A binder for this site had to cover a largely hydrophobic face of helices while accommodating the acidic side chains that interrupt it. The target, a pentatricopeptide repeat-containing protein from Sesamum (possibly a single domain of it), presented the rings of Y65 and W83, aliphatic residues such as L68, V87 and L90, and the carboxylates of E62 and D69. All structures and binding effects described here were computational predictions, with no experimental measurement behind them.

Target sequence: MINQGLRPDVVTYNNLISGLCKMQRIQEAYNLFEKLESEGVRPDTITYNILIGYYCKAGLFEQAYALLDRGVASGLTPNTVTWHILVTNLLKRVTRRVEYRSDLN

The starting binder, a nanobody of 116 residues: EVQLVESGGGQVETGGSLRLSCQASGSTFSSYHMAWFRQRPGKEREFVATIFKNGGSTTYGSSVKGRFTISRDNAKSTVYLQMNSLKPEDTAVYYCYALGPRSNSWGQGTQVTVSS

Here is the predicted structure of the unmutated complex.
Amino acid sequence: MINQGLRPDVVTYNNLISGLCKMQRIQEAYNLFEKLESEGVRPDTITYNILIGYYCKAGLFEQAYALLDRGVASGLTPNTVTWHILVTNLLKRVTRRVEYRSDLN
Amino acid sequence: EVQLVESGGGQVETGGSLRLSCQASGSTFSSYHMAWFRQRPGKEREFVATIFKNGGSTTYGSSVKGRFTISRDNAKSTVYLQMNSLKPEDTAVYYCYALGPRSNSWGQGTQVTVSS
Repeated sequence: MINQGLRPDVVTYNNLISGLCKMQRIQEAYNLFEKLESEGVRPDTITYNILIGYYCKAGLFEQAYALLDRGVASGLTPNTVTWHILVTNLLKRVTRRVEYRSDLN
Repeated sequence: EVQLVESGGGQVETGGSLRLSCQASGSTFSSYHMAWFRQRPGKEREFVATIFKNGGSTTYGSSVKGRFTISRDNAKSTVYLQMNSLKPEDTAVYYCYALGPRSNSWGQGTQVTVSS
């Protein structure tokens, strides 16, 4: 008789991680991501896109790079959404430099 | 930190081929994920292809998959885009992009023009 049936799946974890990210609870979202793997649930491209997007919005680009690299090393192929997230934040970096100069006017 | 220079653009007829190159300098190339983007006339810059560090995974935009091939040569600090079966809608400025652990860079772009 098996009674381990209520373990969360990747969809459940993705929803929880997304909710924590929306509440700006970075440490808890990342801890939950680490817990997911330790419990034998395989992160998917959605898992990584949620975290990469949150880190990029928070300006934590080194951490976003590390997540991208980790996902690729685990055999996941980032998709067009992943690259849109990264490129959008690169454009914001260029815009911030222009904004600093515009502030002098 | 990393400086990127694209080359290999030019004019070609529909159905033709071109090979773009992007030479990197100024940093350790092997730690960078490399990508090609393009900007078609009147459009925003769009993703074309990526090759992750160590020559591993590749990903392609849906409009170029099966026709374009990205590759890299870490010894030459170079990334390539082989473009086959070119169409007029492939006309664009093509940009090389490098994403590293602490920095990112765009090249200045190279024009590709595909005539009918």

Residues are numbered sequentially along each chain, not by an antibody scheme. At the start, binder residues A35, F37, F47, T50, F52 and Y97 surrounded the target's W83, while CDR1 and CDR3 lay against target Y65. The starting design served as the current lead until a variant surpassed it.

The first variant, F52M/N54L, altered CDR2, where F52 packed against the target's L68, V72, P78 and W83 and N54 made no steady contact. Predicted binding improved, and the variant became the current lead. M52 kept to the same patch, apart from V72, and binder H33 gained contact with W83. A flexible methionine may have fitted there more easily than a rigid ring, although a contribution from L54, which also had no steady partner, could not be excluded.

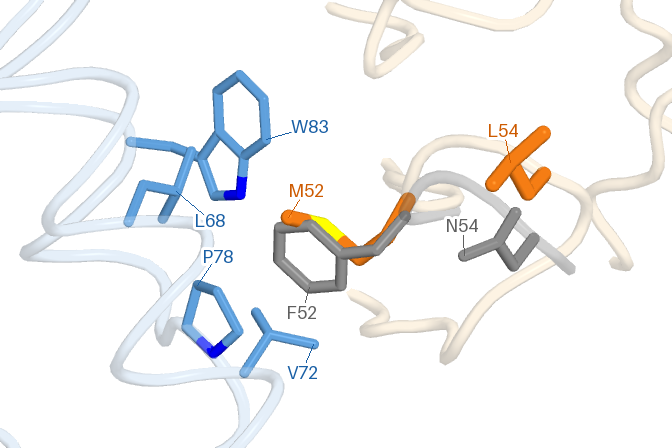
F52M/N54L near target L68, V72, P78 and W83, with old side chains in gray, new ones in orange and target residues in blue. Throughout, dashed lines are the polar contacts of just the one model drawn; the text follows the consensus of the predictions, so the two can differ.

In S31M/L99I, the CDR1 serine had made a backbone hydrogen bond to target Y65, and the CDR3 leucine had rested on W83 and L86. As far as predicted binding went, the pair was neutral and was not kept. M31 preserved the hydrogen bond, whereas I99 retained only W83. Binder T50 and T59 gained contacts around W83, but Y97 lost that ring, M52 lost L68, and H33 lost a hydrogen bond to D69. Gains and losses may have cancelled.

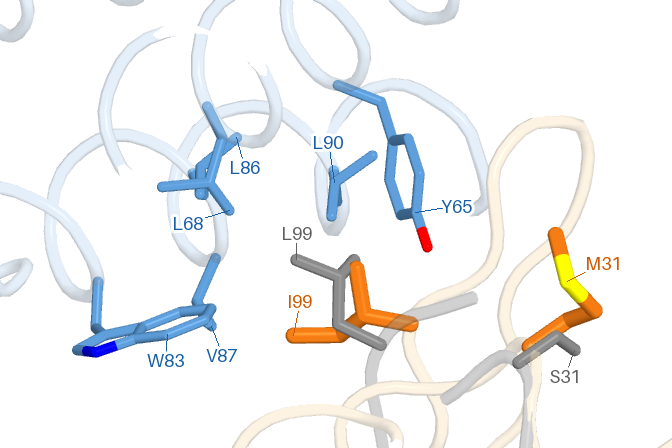
S31M/L99I with target Y65, L68, W83, L86, V87 and L90.

T50G removed a CDR2 side chain that packed directly on the target's W83. The result was likely better binding, by prediction, and this variant became the current lead. G50 scarcely reached the tryptophan, but binder T59 now packed against it, while the contacts from H33 to D69 and from L99 to W83 disappeared. Removing a branched side chain plausibly gave the large indole room to settle among its other neighbours.

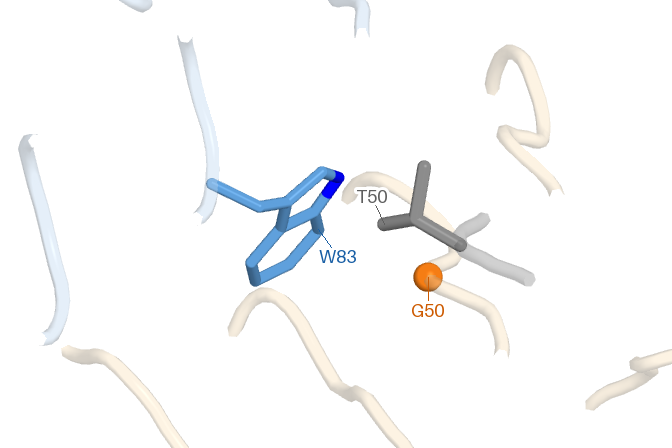
T50G beside target W83.

P101S replaced a CDR3 proline that lay against target Y65. It was modelled as a neutral substitution, and the lead stood. Serine also packed on Y65, and binder H33 recovered its hydrogen bond to D69. The proline ring therefore seemed dispensable for this contact.

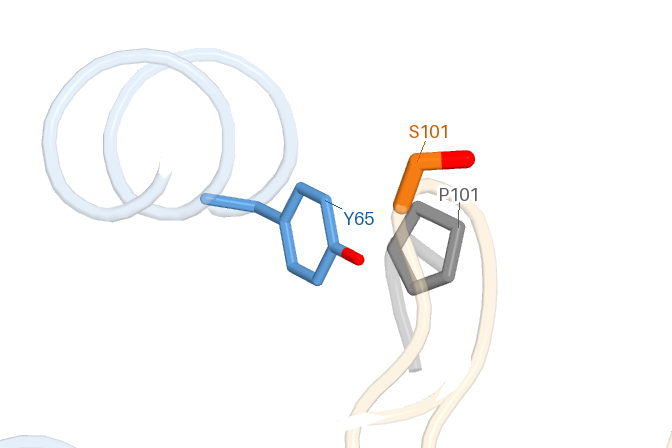
P101S beside target Y65.

L99M/P101N changed two CDR3 residues that touched the target's Y65, with L99 also reaching L86. Predicted binding was reduced, and the variant was set aside. Both new side chains kept the partners of the old ones, so the contacts did not explain the loss.

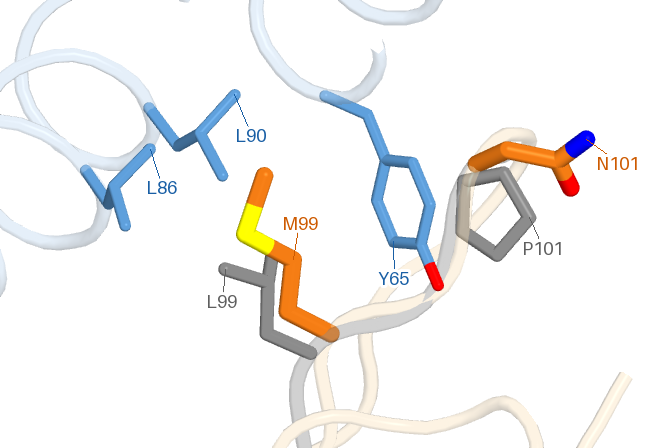
L99M/P101N with target Y65, L86 and L90.

S31T added a methyl group to the CDR1 residue whose backbone bonded to target Y65. The computed effect on binding was neutral, so serine stayed. The hydrogen bond persisted, as it had with methionine, consistent with an interaction that depended little on the side chain.

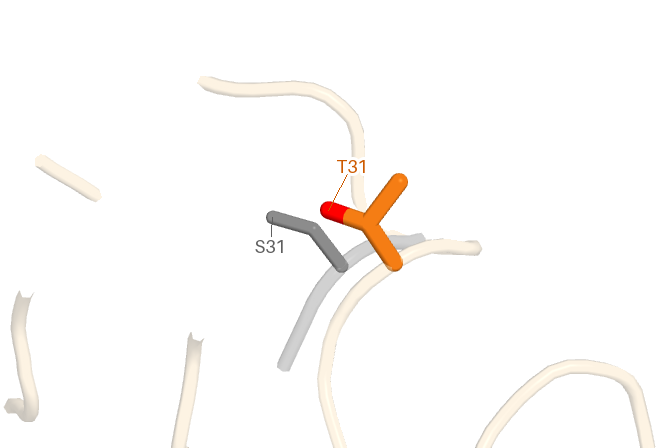
S31T, with no target residue close enough to be drawn.

K53P/L99K replaced the CDR2 lysine that formed a salt bridge with target D69, together with the leucine that lay on Y65 and L86. The prediction was for far worse binding, and the lead was retained. The variant could not be placed on the target with confidence. Proline cannot form the salt bridge and restricts the backbone, while lysine would bring a charge to a largely nonpolar patch. Either could have been responsible.

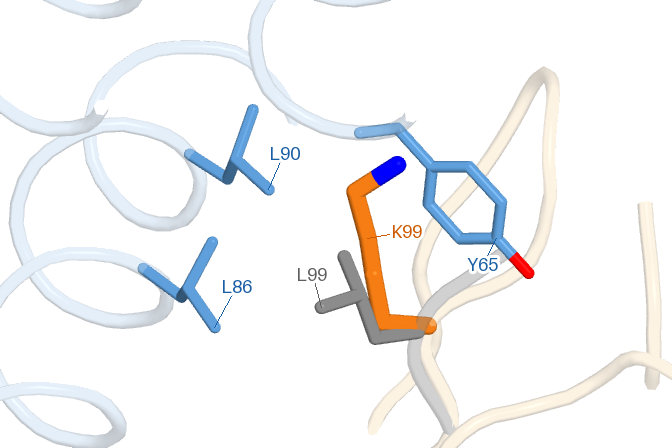
L99K near target Y65, L86 and L90, with the variant laid onto the earlier design's pose.

K53R/L99N addressed the same binder positions, again starting from the salt bridge to D69 and the packing on Y65 and L86. This was a predicted upgrade to binding, and it became the current lead. R53 kept the salt bridge and added a hydrogen bond to Y65. N99 only grazed Y65, L68 and L86, and binder F37 gained packing on W83. Arginine's broad guanidinium group can serve two partners at once, which offered a plausible explanation, although the two substitutions were not made separately.

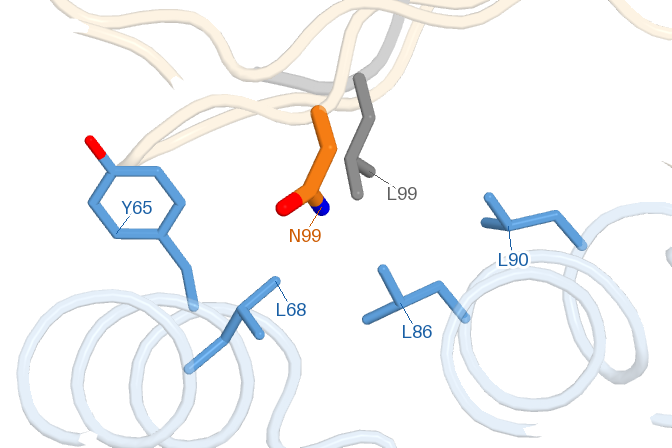
L99N with target Y65, L68, L86 and L90.

In T59D/G100N, the CDR2 threonine had hydrogen-bonded to the backbone of target P78 and packed on N79 and W83, while the CDR3 glycine had only brushed Y65. Predicted binding fell sharply, with no reliable pose, and neither change was kept. Aspartate would put a charge beside the indole and lacks the hydroxyl that can donate a bond to a backbone carbonyl. Asparagine might separately have disturbed the CDR3 loop.

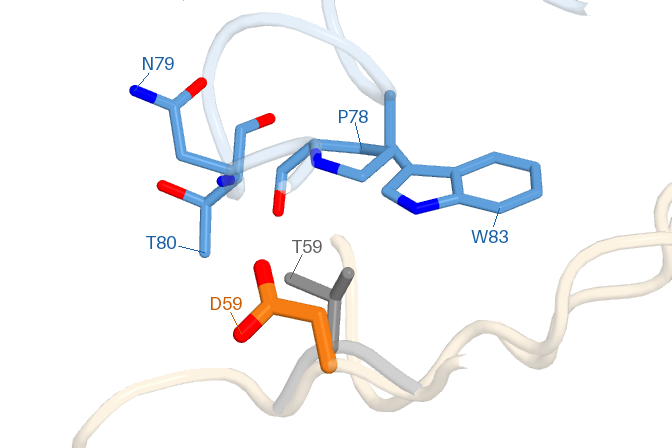
T59D near target P78, N79, T80 and W83, with the variant laid onto the earlier design's pose.

N99K/P101K placed two lysines in CDR3, where N99 lightly touched target Y65, L68 and L86 and P101 packed on Y65. The pair was computed to be detrimental to binding and was dropped. K101 packed on E62 as well as Y65, and binder R102 also packed on E62, but neither formed a salt bridge. K99 only grazed Y65, and F37 lost W83. The added charges may have been costly to bury without a well-placed partner.

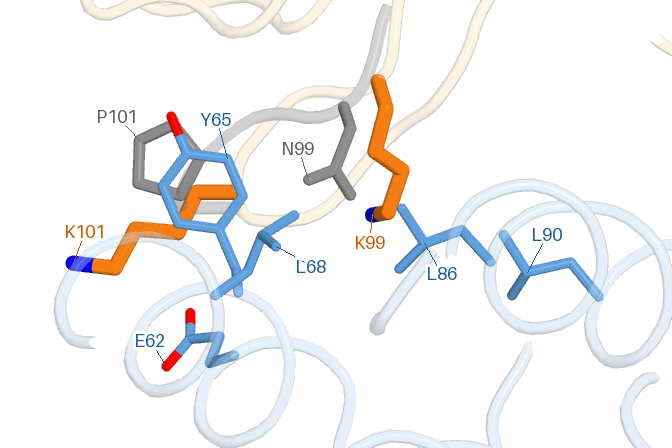
N99K/P101K with target E62, Y65, L68, L86 and L90.

G100T/R102Y replaced two CDR3 residues in marginal contact with the target, G100 with Y65 and R102 with E62. Worse binding was predicted, and the lead stood. Y102 packed on E62 and hydrogen-bonded to it, T100 skimmed Y65 and L90, and binder T59 and P101 gained contacts. However, F37 lost W83, F47 lost H84, and R53 lost its bond to Y65. The binder appeared to have shifted, trading established interactions for less useful ones.

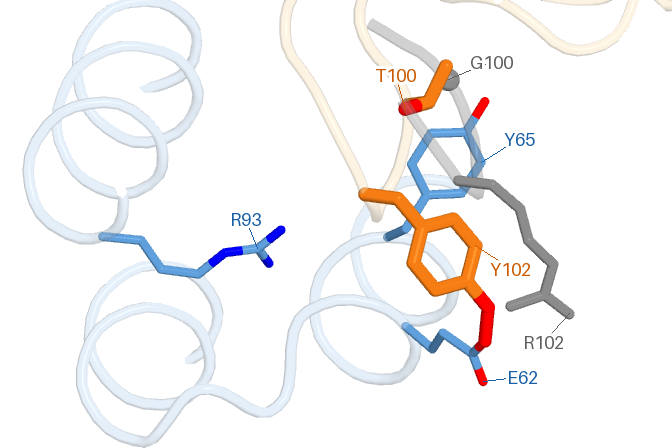
G100T/R102Y with target E62, Y65 and R93, the old binder laid onto the new pose.

G100M/R102E changed the same lightly engaged residues, facing target Y65 and E62 respectively. It amounted to a large downgrade in modelled binding and was discarded. E102 brought a negative charge close to E62, and M100 still hardly touched Y65. Although N99 now packed on Y65, binder S31 and R53 lost their hydrogen bonds to it, and F37 lost W83. Charge repulsion and the replacement of glycine could both have contributed.

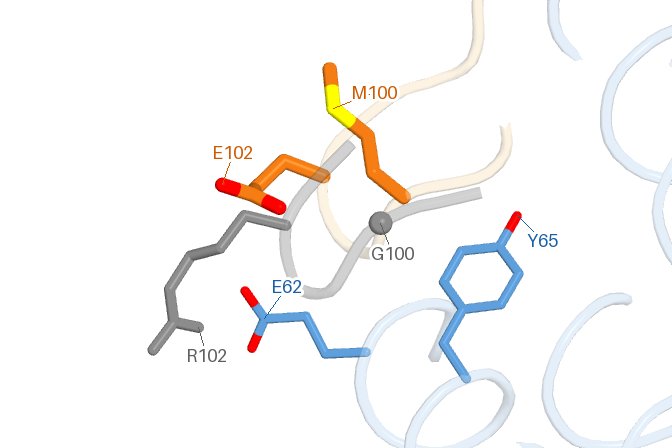
G100M/R102E with target E62 and Y65.

R53Y/N99T exchanged the arginine that engaged target Y65 and D69, and the asparagine that grazed Y65, L68 and L86. Predicted binding declined, leaving the lead in place. Y53 packed on D69 and hydrogen-bonded to it, T99 bonded to Y65, and P101 reached E62. The salt bridge was gone, however, as were the contacts from S31 to Y65 and from F37 to W83. Neutral hydrogen bonds apparently did not make up for these losses.

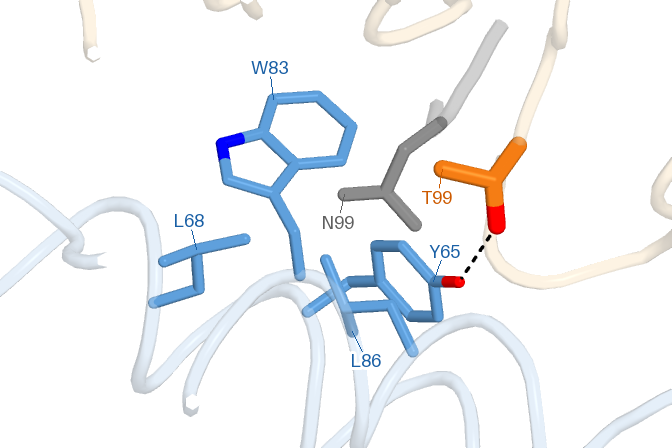
N99T with target Y65, L68, W83 and L86.

R53A truncated the same arginine, bonded to target Y65 and D69, without any accompanying change. The substitution was predicted to be detrimental to binding, and arginine was retained. Alanine made no steady contact, and the rest of the interface was unaltered. This was the clearest indication that the polar interactions of R53 contributed in their own right.

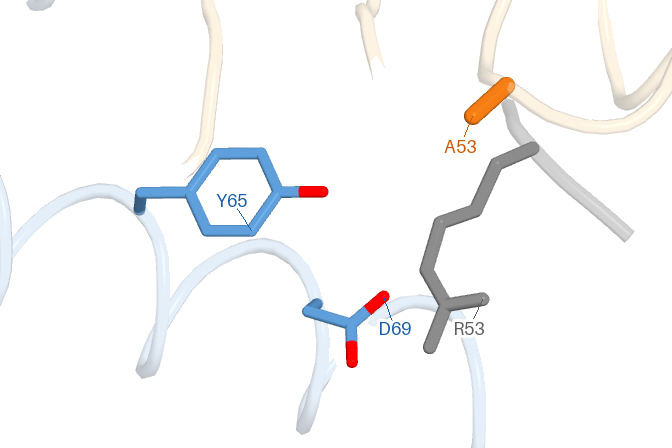
R53A with target Y65 and D69.

G50T/R102Y restored threonine where glycine scarcely met target W83, and replaced the arginine at the edge of E62. Far worse binding was expected from the model, and the variant was not adopted. T50 packed on W83 and hydrogen-bonded to it, while Y102 packed on E62. The loss despite these added contacts agreed with the earlier preference for glycine at position 50, though tyrosine may have shared the blame.

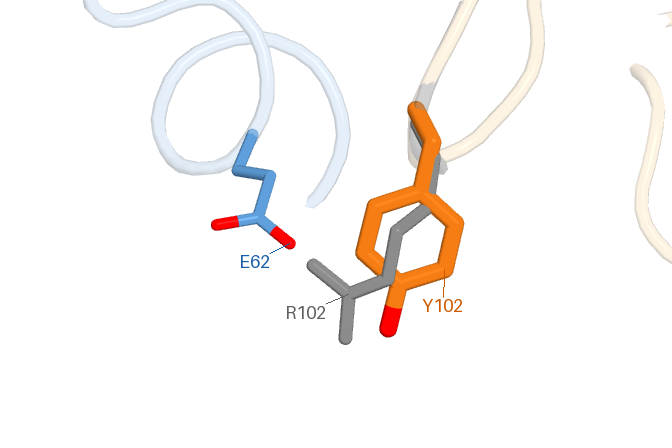
R102Y beside target E62.

G100V alone put a branched side chain on the CDR3 glycine that brushed target Y65. It was a large predicted downgrade to binding, and the lead was kept. Valine made no closer contact, while binder S31 and R53 lost their hydrogen bonds to Y65 and F37 lost W83. Every variant that replaced G100 had fared worse, suggesting that the loop needed either the backbone freedom or the small size of glycine.

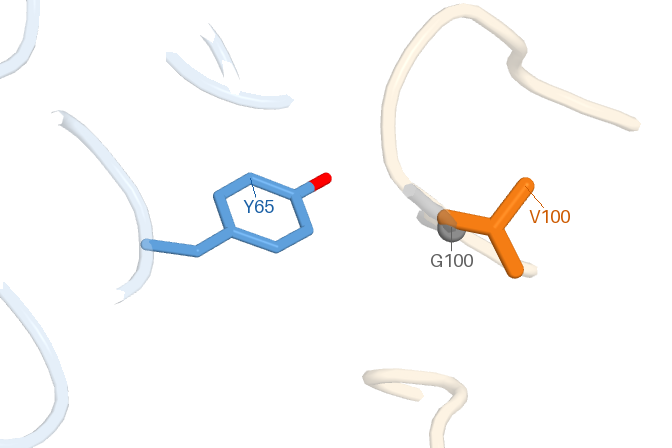
G100V beside target Y65, with the old binder laid onto the new pose.

The best design overall was thus the lead established by K53R/L99N, carrying T50G/F52M/K53R/N54L/L99N. Its interface was modelled with confidence, and its predicted binding was far better than that of the starting nanobody.

Final sequence: EVQLVESGGGQVETGGSLRLSCQASGSTFSSYHMAWFRQRPGKEREFVAGIMRLGGSTTYGSSVKGRFTISRDNAKSTVYLQMNSLKPEDTAVYYCYANGPRSNSWGQGTQVTVSS

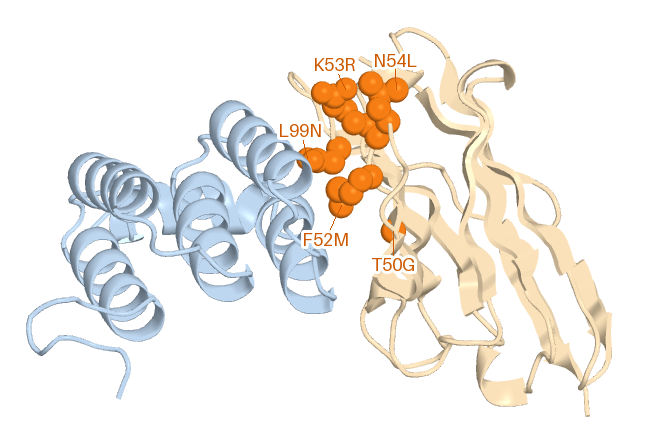
The final complex, with the target in pale blue, the binder in pale orange and side chains that differ from the start as orange spheres.

For this target, the predictions favored a roomy, largely hydrophobic enclosure for W83, formed by binder H33, A35, F37, F47, M52, T59 and Y97, with glycine leaving space at position 50. Threonine at 59 also bonded to the backbone of target P78, and binder Y97, N104 and W106 covered the neighbouring V87, L90 and L91, although those three binder positions were never varied. On the polar side, the predictions favored arginine at 53, engaging both D69 and Y65, and glycine at 100. Position 31 bonded through its backbone and tolerated other side chains, position 101 accepted proline or serine, and asparagine at 99 was supported only in combination with R53.

The changes to avoid, by the same predictions, were adding bulk at 50 or 100 and removing the positive charge at 53. Lysine at 99, aspartate at 59 and an acid at 102 facing target E62 were also suspect, though each appeared only in paired substitutions. Extra contacts often failed to help, and the favored arrangement was one that left room for W83 while preserving the polar bonds to Y65 and D69.